Review of a minibinder against a Mucilaginibacter KilA-N domain protein

The starting design is a three-helix minibinder of 63 residues that lays its first two helices against a largely helical surface of its target, a KilA-N DNA-binding domain-containing protein from Mucilaginibacter.

Starting design: SITPEEAKEKFLNKFKKMMRAGAEETGDPDDIKFSEKFLDLVEKNADKLPSLAENVIKKYEAQ

Target: MSGQDQQPLNQVYWLRGQKVMIDEDVAALFQINLGVLRRAVSRNKRRFPPDFLFTPTSEEWLQLERQAGSSLRIGGGQIPLVFTEAGLLMASGVIKSDVAVKISIEIINGFFQIAKNINR

The predicted pose of the binder on its target:
Amino acid sequence: MSGQDQQPLNQVYWLRGQKVMIDEDVAALFQINLGVLRRAVSRNKRRFPPDFLFTPTSEEWLQLERQAGSSLRIGGGQIPLVFTEAGLLMASGVIKSDVAVKISIEIINGFFQIAKNINR
Amino acid sequence: SITPEEAKEKFLNKFKKMMRAGAEETGDPDDIKFSEKFLDLVEKNADKLPSLAENVIKKYEAQ
């Protein structure tokens, strides 16, 4: 089986009773470097209130590692930023590229279609 | 407790406020124009935002 189809399953975690993604995975989703993503957020802080983007606490970091089934600490040395679904949608709106526009449409259709399928 | 429709409206109002405030802060006409086009896309697809509405409901009820 060729591995060209992407399935965004195991990269969505649960924190604070909601779906979240860590910044490394968001950068991969948008096909940009993590530094580019963090810079875009830093230049647009007004668009990312705490309900959109937050730094996990130490306990929340452990919860993320438990859900990942592996250590996230080994990969970084720095605690990642965590995007909620609202934050992910906002991020797609501040990254001005053709890839980001296509991703925003897929976020709307893919993320929320999965949620709708649970109710059907 | 609020209805899913009320939760959706609260989310959309906050999202629009944050997007526009950020664009106004940059003062970049291209950013302002892009931001308005993006908000139009979000509103046209608002029926596909049930999980975001659910998160708003949780936050509202926790207060």
């Amino acid at each position: 089986m060729s591995g060209q189809d992407q399935q965004p399953l195991n990269q969505v975690y649960w924190l604070r009773g909601q779906k979240v993604m860590i910044d490394e995975d968001v950068a991969a989703l948008f096909q940009i470097n993590l530094g580019v993503l963090r810079r875009a957020v830093s230049r647009n802080k007004r668009r990312f209130p705490p309900d959109f983007l937050f730094t996990p606490t130490s306990e929340e970091w452990l919860q993320l590692e438990r859900q990942a089934g592996s250590s996230l600490r080994i990969g970084g040395g720095q605690i990642p930023l965590v995007f909620t679904e609202a934050g992910l949608l906002m991020a797609s709106g501040v990254i001005k590229s053709d890839v980001a526009v296509k991703i925003s449409i897929e976020i709307i259709n893919g993320f929320f279609q999965i949620a709708k399928n649970i109710n059907r | 407790s609020i209805t899913p429709e009320e939760a959706k409206e609260k989310f959309l109002n906050k999202f629009k406020k944050m997007m526009r405030a950020g664009a106004e802060e940059t003062g970049d006409p291209d950013d302002i124009k892009f931001s308005e086009k993006f908000l139009d896309l979000v509103e046209k697809n608002a029926d596909k935002l049930p999980s975001l509405a659910e998160n708003v409901i949780k936050k509202y009820e926790a207060q």

The binder's F11, F15 and M19 in helix 1, with F38 and V42 in helix 2, cover a nonpolar target patch made of F52, A86, L89, M90 and G93. Beside it, the binder's M18, A21 and E25 lie along the target's R46, R47 and P49. Salt bridges join binder K14 to target D51, and binder D31 to target R47 and K96. Farther along helix 2, N45 rests on the target's I108.

All structures and binding effects described here are computed predictions, not experimental findings.

1. After G22A, the binder is predicted to show a large loss in affinity relative to the starting design. G22, in helix 1, only grazes the target's R46 and R47, and the alanine variant cannot be placed reliably. The helix may pass too close to these arginines to leave room for even a methyl group.

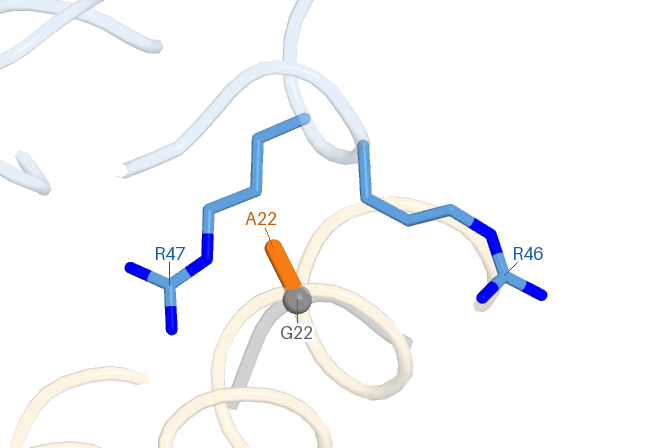
G22A laid onto the earlier pose, with the old side chain gray, the new one orange and target residues R46 and R47 blue. Dashes in these pictures mark polar contacts in a single prediction; a bond that most other predictions lack is treated as absent in the text.

2. The V42A variant's modelled grip on the target is far looser than before. V42, in helix 2, rests against the target's L89, and with alanine no dependable binding mode emerges. Removing two methyl groups probably leaves a gap in the nonpolar packing.

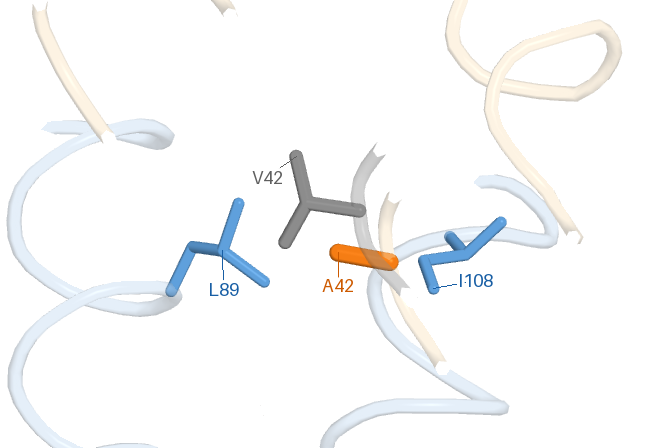
V42A with target residues L89 and I108.

3. The S35V variant's predicted binding falls far short of the running best. S35, in helix 2, lightly touches the target's R47, while the valine variant's position is uncertain. A branched, nonpolar side chain may be a poor fit so near the arginine.

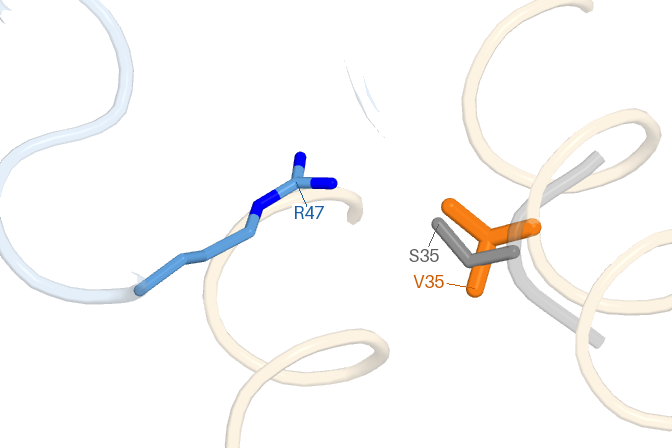
S35V beside the target's R47.

4. Introduced into the binder, A23L gives a computed affinity that is compromised. Alanine and leucine alike only brush the target's R47 from helix 1, and binder L49 gains a contact with target I108. These contacts do not explain the loss. The starting design remains the running best.

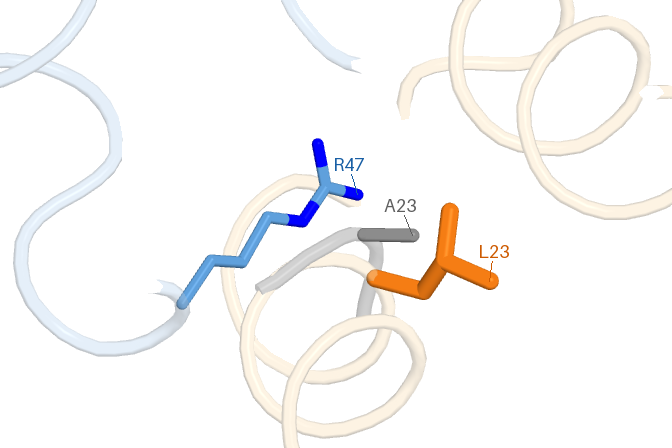
A23L with the target's R47.

5. The verdict on I32K/F34Y/L41F is improved predicted binding. All three sit in helix 2. Where L41 hardly reaches the target's I108, F41 lies against both I105 and I108. Y34 keeps the contact F34 makes with target K96, though here not the one with G93, and position 32 has no steady target contact either way. The aromatic ring covering two isoleucines is a plausible source of the gain, but no substitution is tested alone. All three are carried forward in the new running best.

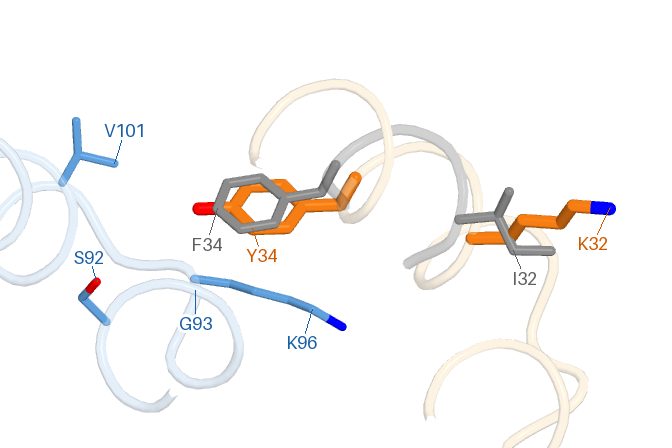
F34Y and I32K, with target residues S92, G93, K96 and V101.

6. After M18R/K37A/L39I, the expected affinity for the target is about the same. In helix 1, R18 keeps methionine's packing against target R47 and P49 and adds a hydrogen bond to the backbone of R46. Positions 37 and 39, in helix 2, have no lasting target contact before or after. The binder shifts: its L52 meets target A86, its K58 hydrogen-bonds to the backbone of target G17, and its F38 leaves target S92. Gains and losses may cancel, and the variant is not kept.

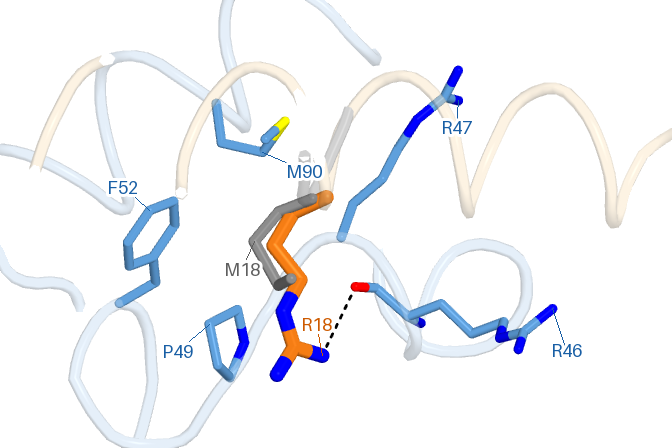
M18R among target residues R46, R47, P49, F52 and M90.

7. After S35T, the binder is expected to show a steep loss in affinity. In the running best, S35 hydrogen-bonds to the target's R47. Threonine retains a hydroxyl, yet yields no trustworthy complex. Taken with S35V, this suggests that the site cannot accommodate a side chain branched next to the backbone.

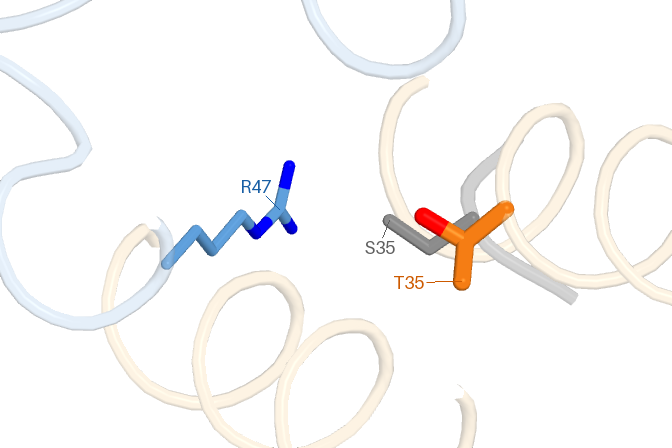
S35T next to the target's R47.

8. The A23D variant's predicted grip is much looser than before. Where alanine only skims the target's R47, D23 forms a salt bridge with it. The binder shifts, adding contact between its M18 and target F52 and a salt bridge between its E25 and target R46, but R47 loses its bonds to binder D31 and S35. The new carboxylate seems to draw the arginine away from more valuable partners.

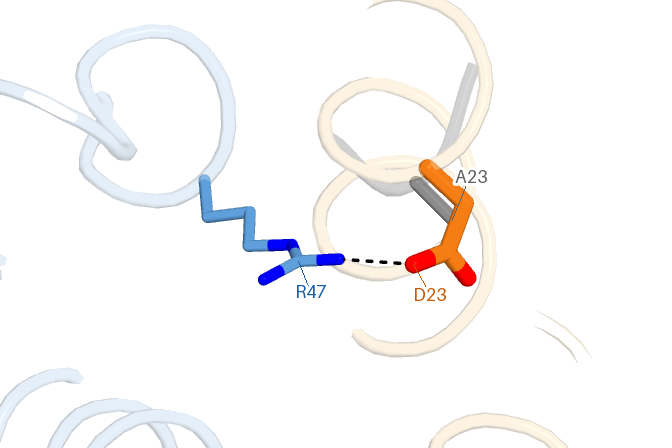
A23D with the target's R47.

9. The P50N variant's modelled binding outperforms the running best. Neither proline nor asparagine makes steady target contact from this position at the start of helix 3, but nearby binder L52 now settles against target A86. Replacing the rigid proline may let the helix sit more favorably, an indirect effect. P50N is carried forward.

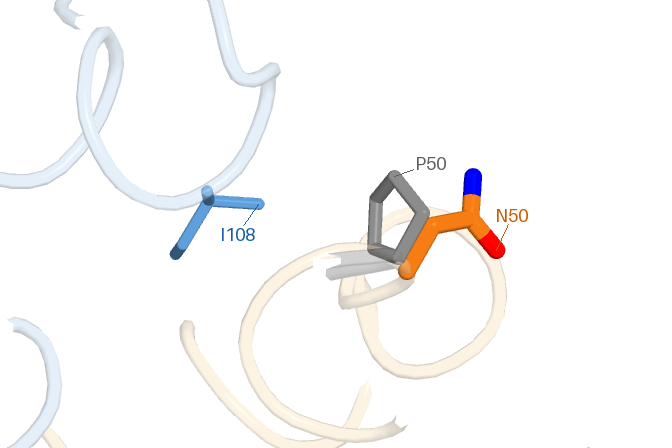
P50N, with the target's I108 drawn.

10. Introduced together, F15L/E25R/T26V give a predicted affinity that is severely compromised. In helix 1 of the running best, F15 nestles against target F52, L89 and M90, E25 lies along target R46, and T26 grazes target N44. The variant has no well-defined placement. Losing the ring and putting a positive charge beside R46 could both hurt, but their effects cannot be separated.

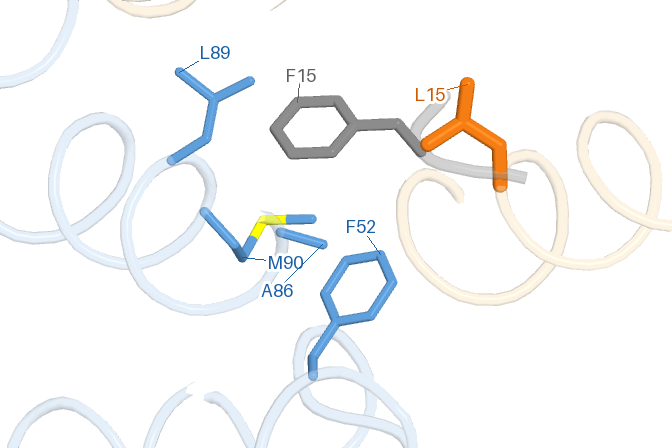
F15L laid onto the earlier pose, with target residues F52, A86, L89 and M90.

11. The verdict on A23E/N45F/K59H is sharply reduced binding in the model. Beforehand, A23 brushes target R47, N45 rests on target I108, and K59 in helix 3 forms a salt bridge with target D51. Afterwards the arrangement is too uncertain to read. E23 might compete for R47 as D23 appears to, and a mostly neutral histidine would weaken the salt bridge, but the blame cannot be assigned.

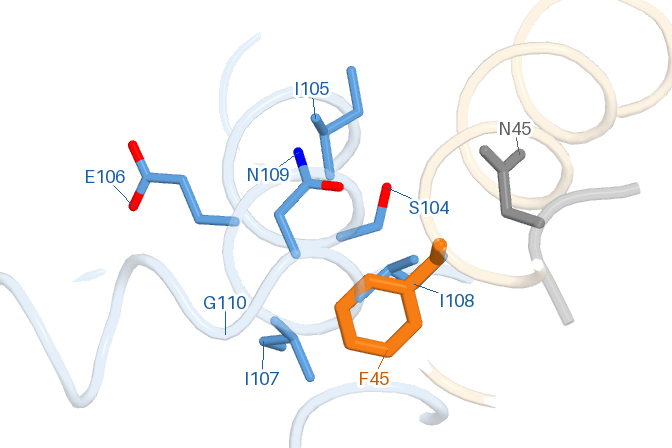
N45F laid onto the earlier pose, beside target residues S104 through G110.

12. After F15E/A23G/F38S, the computed affinity is far lower. F15 and F38 together cover the target's F52, L89, M90, S92, G93 and S104, while A23 has little contact, and no convincing complex forms once they are replaced. Exchanging two rings for a charge and a small polar group probably dismantles the nonpolar center, and glycine may also destabilize helix 1.

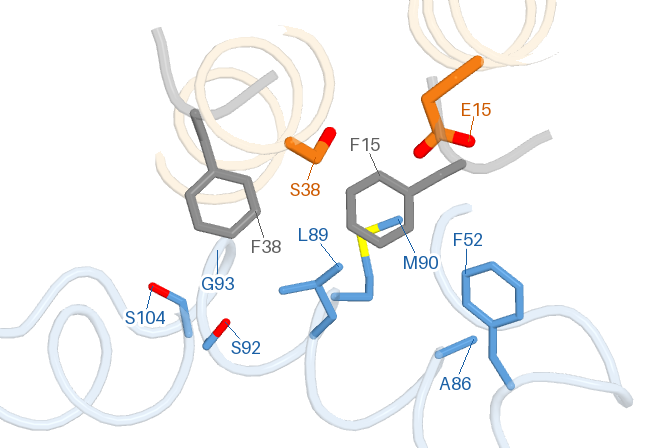
F38S and F15E laid onto the earlier pose, with target residues including F52, L89, M90 and S104.

13. After M18R alone, the binder is predicted to show a gain in affinity over the running best. Arginine's long stem preserves methionine's packing against target R47 and P49, and the residue adds a hydrogen bond to the backbone of target R46. Binder E25 also gains a bond to that residue's backbone. Adding polar contacts without giving up packing likely explains the gain, and M18R is carried forward. In variant 6, the accompanying substitutions or the absence of P50N may have hidden its benefit.

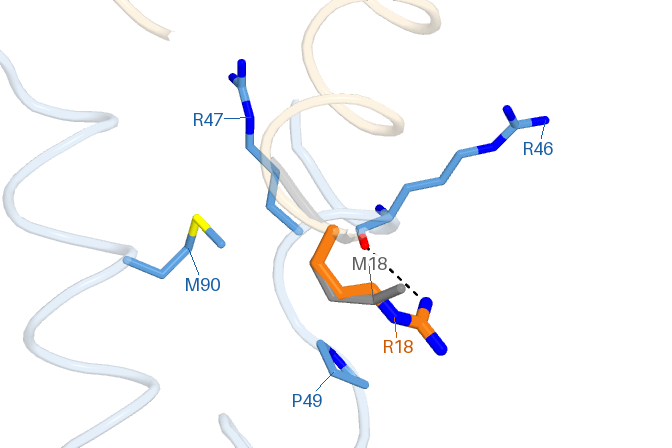
M18R with target residues R46, R47, P49 and M90.

14. The D31E variant's computed grip is far looser than before. Glutamate keeps aspartate's salt bridges from helix 2 to target R47 and K96, but target R46 loses its packing with binder A21 and its backbone hydrogen bond with binder E25. The extra methylene may disturb the spacing of neighboring contacts even though the charge is unchanged.

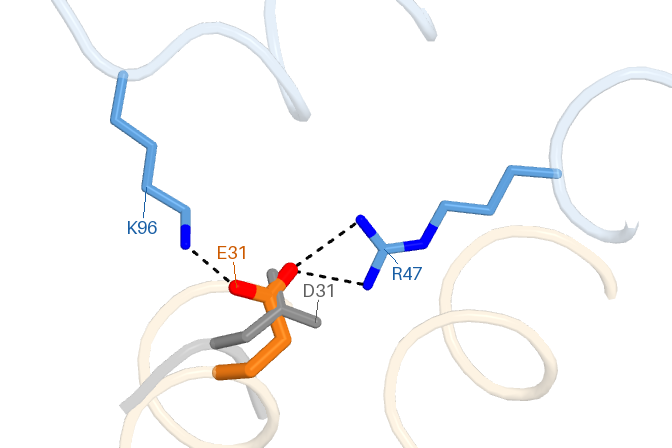
D31E with the target's R47 and K96.

15. The F15V variant's predicted binding underperforms the running best by a wide margin. Valine still meets target F52 and L89 and picks up A86, but no longer reaches M90. The binder shifts, and despite new contacts with target E85 and F52, its R18 loses hold of target R46 and R47, and its A21 leaves R46. The full phenylalanine ring appears to keep helix 1 in position, consistent with the variants containing F15L and F15E.

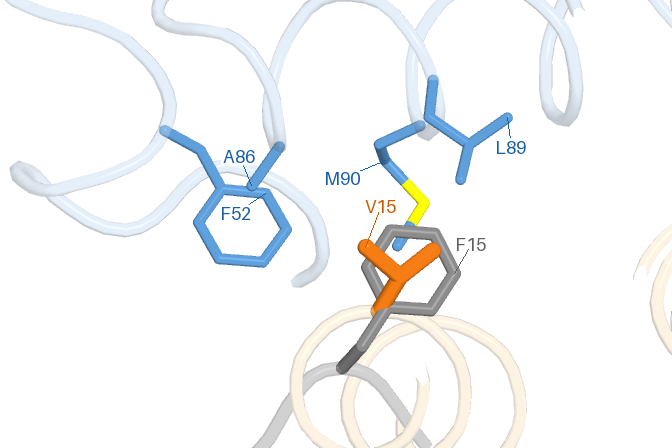
F15V among target residues F52, A86, L89 and M90.

16. Introduced into the binder, G22Y/N55M/K58N leave the expected affinity heavily compromised. The original residues make only glancing contacts: G22 with target R46 and R47, and, from helix 3, N55 with target Q18 and E85 and K58 with target W14 and G17. The variant cannot be positioned with confidence. Given G22A, crowding by tyrosine is the likeliest cause, though the other substitutions may contribute.

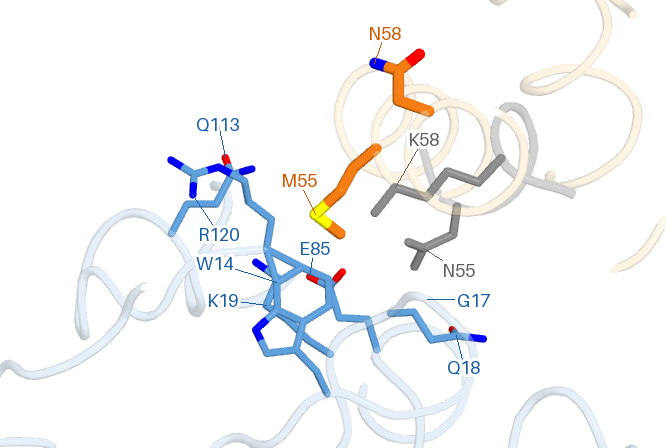
N55M and K58N, with target residues including W14, G17, Q18 and E85.

17. The verdict on E25D is essentially unchanged predicted binding. E25 lies against target R46 and hydrogen-bonds to its backbone, whereas the shorter D25 forms a salt bridge with its side chain. Binder A21 gains a backbone hydrogen bond to R46, and binder F41 adds contact with target S104. The two arrangements seem comparable, and E25 stays.

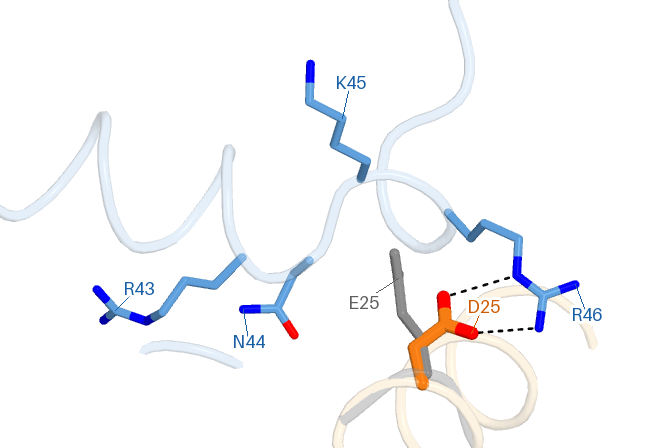
E25D with target residues R43, N44, K45 and R46.

18. After V42E, the modelled affinity is much lower. Valine sits against the target's L89, and the glutamate variant finds no reliable seat. Burying a charge against leucine would be costly. Together with V42A, this suggests that the position needs nonpolar bulk.

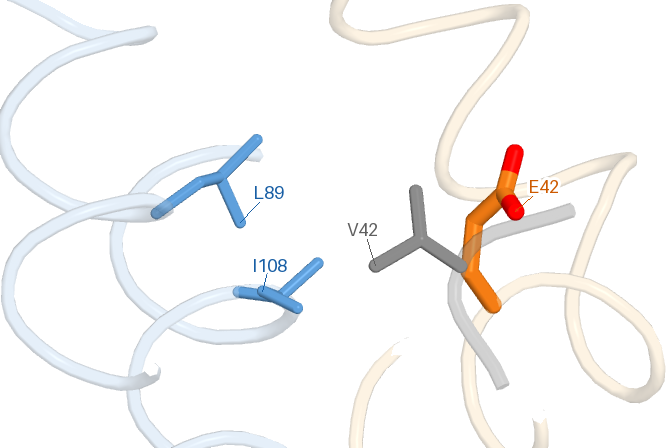
V42E with target residues L89 and I108.

The best design overall is variant 13, which carries M18R/I32K/F34Y/L41F/P50N. It is predicted to bind far better than the starting design, and its interface is modelled with confidence.

Final design: SITPEEAKEKFLNKFKKRMRAGAEETGDPDDKKYSEKFLDFVEKNADKLNSLAENVIKKYEAQ

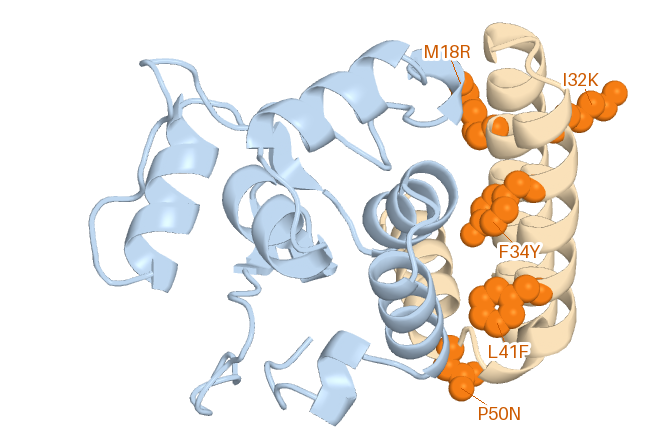
The final complex, with the target pale blue, the binder pale orange and the side chains that differ from the start as orange spheres.

The predictions favor a binder that fills the nonpolar patch around the target's L89 and M90, here with F11, F15, M19, F38 and V42. The evidence is most direct for a large ring at binder position 15 and a nonpolar side chain bigger than alanine at 42. Binder F41 extends this cover to target I105 and I108, though its benefit is seen only alongside K32 and Y34. Helix 3 does better in the models with asparagine than proline at 50, and in the final design its S51 and L52 meet the target around E85 and A86, while K59 joins binder K14 in pairing with target D51.

Around the target's R46, R47 and K96, the predictions favor closely fitted polar groups on the binder: arginine at 18 for both packing and hydrogen bonding, aspartate rather than glutamate at 31, serine at 35, and either acid at 25. Positions 22 and 23 fare best as glycine and alanine, however little contact they seem to make. The models argue against shrinking or charging the nonpolar center, adding bulk at 22, 23 or 35, and introducing an acid that competes with D31 and S35 for the target's R47.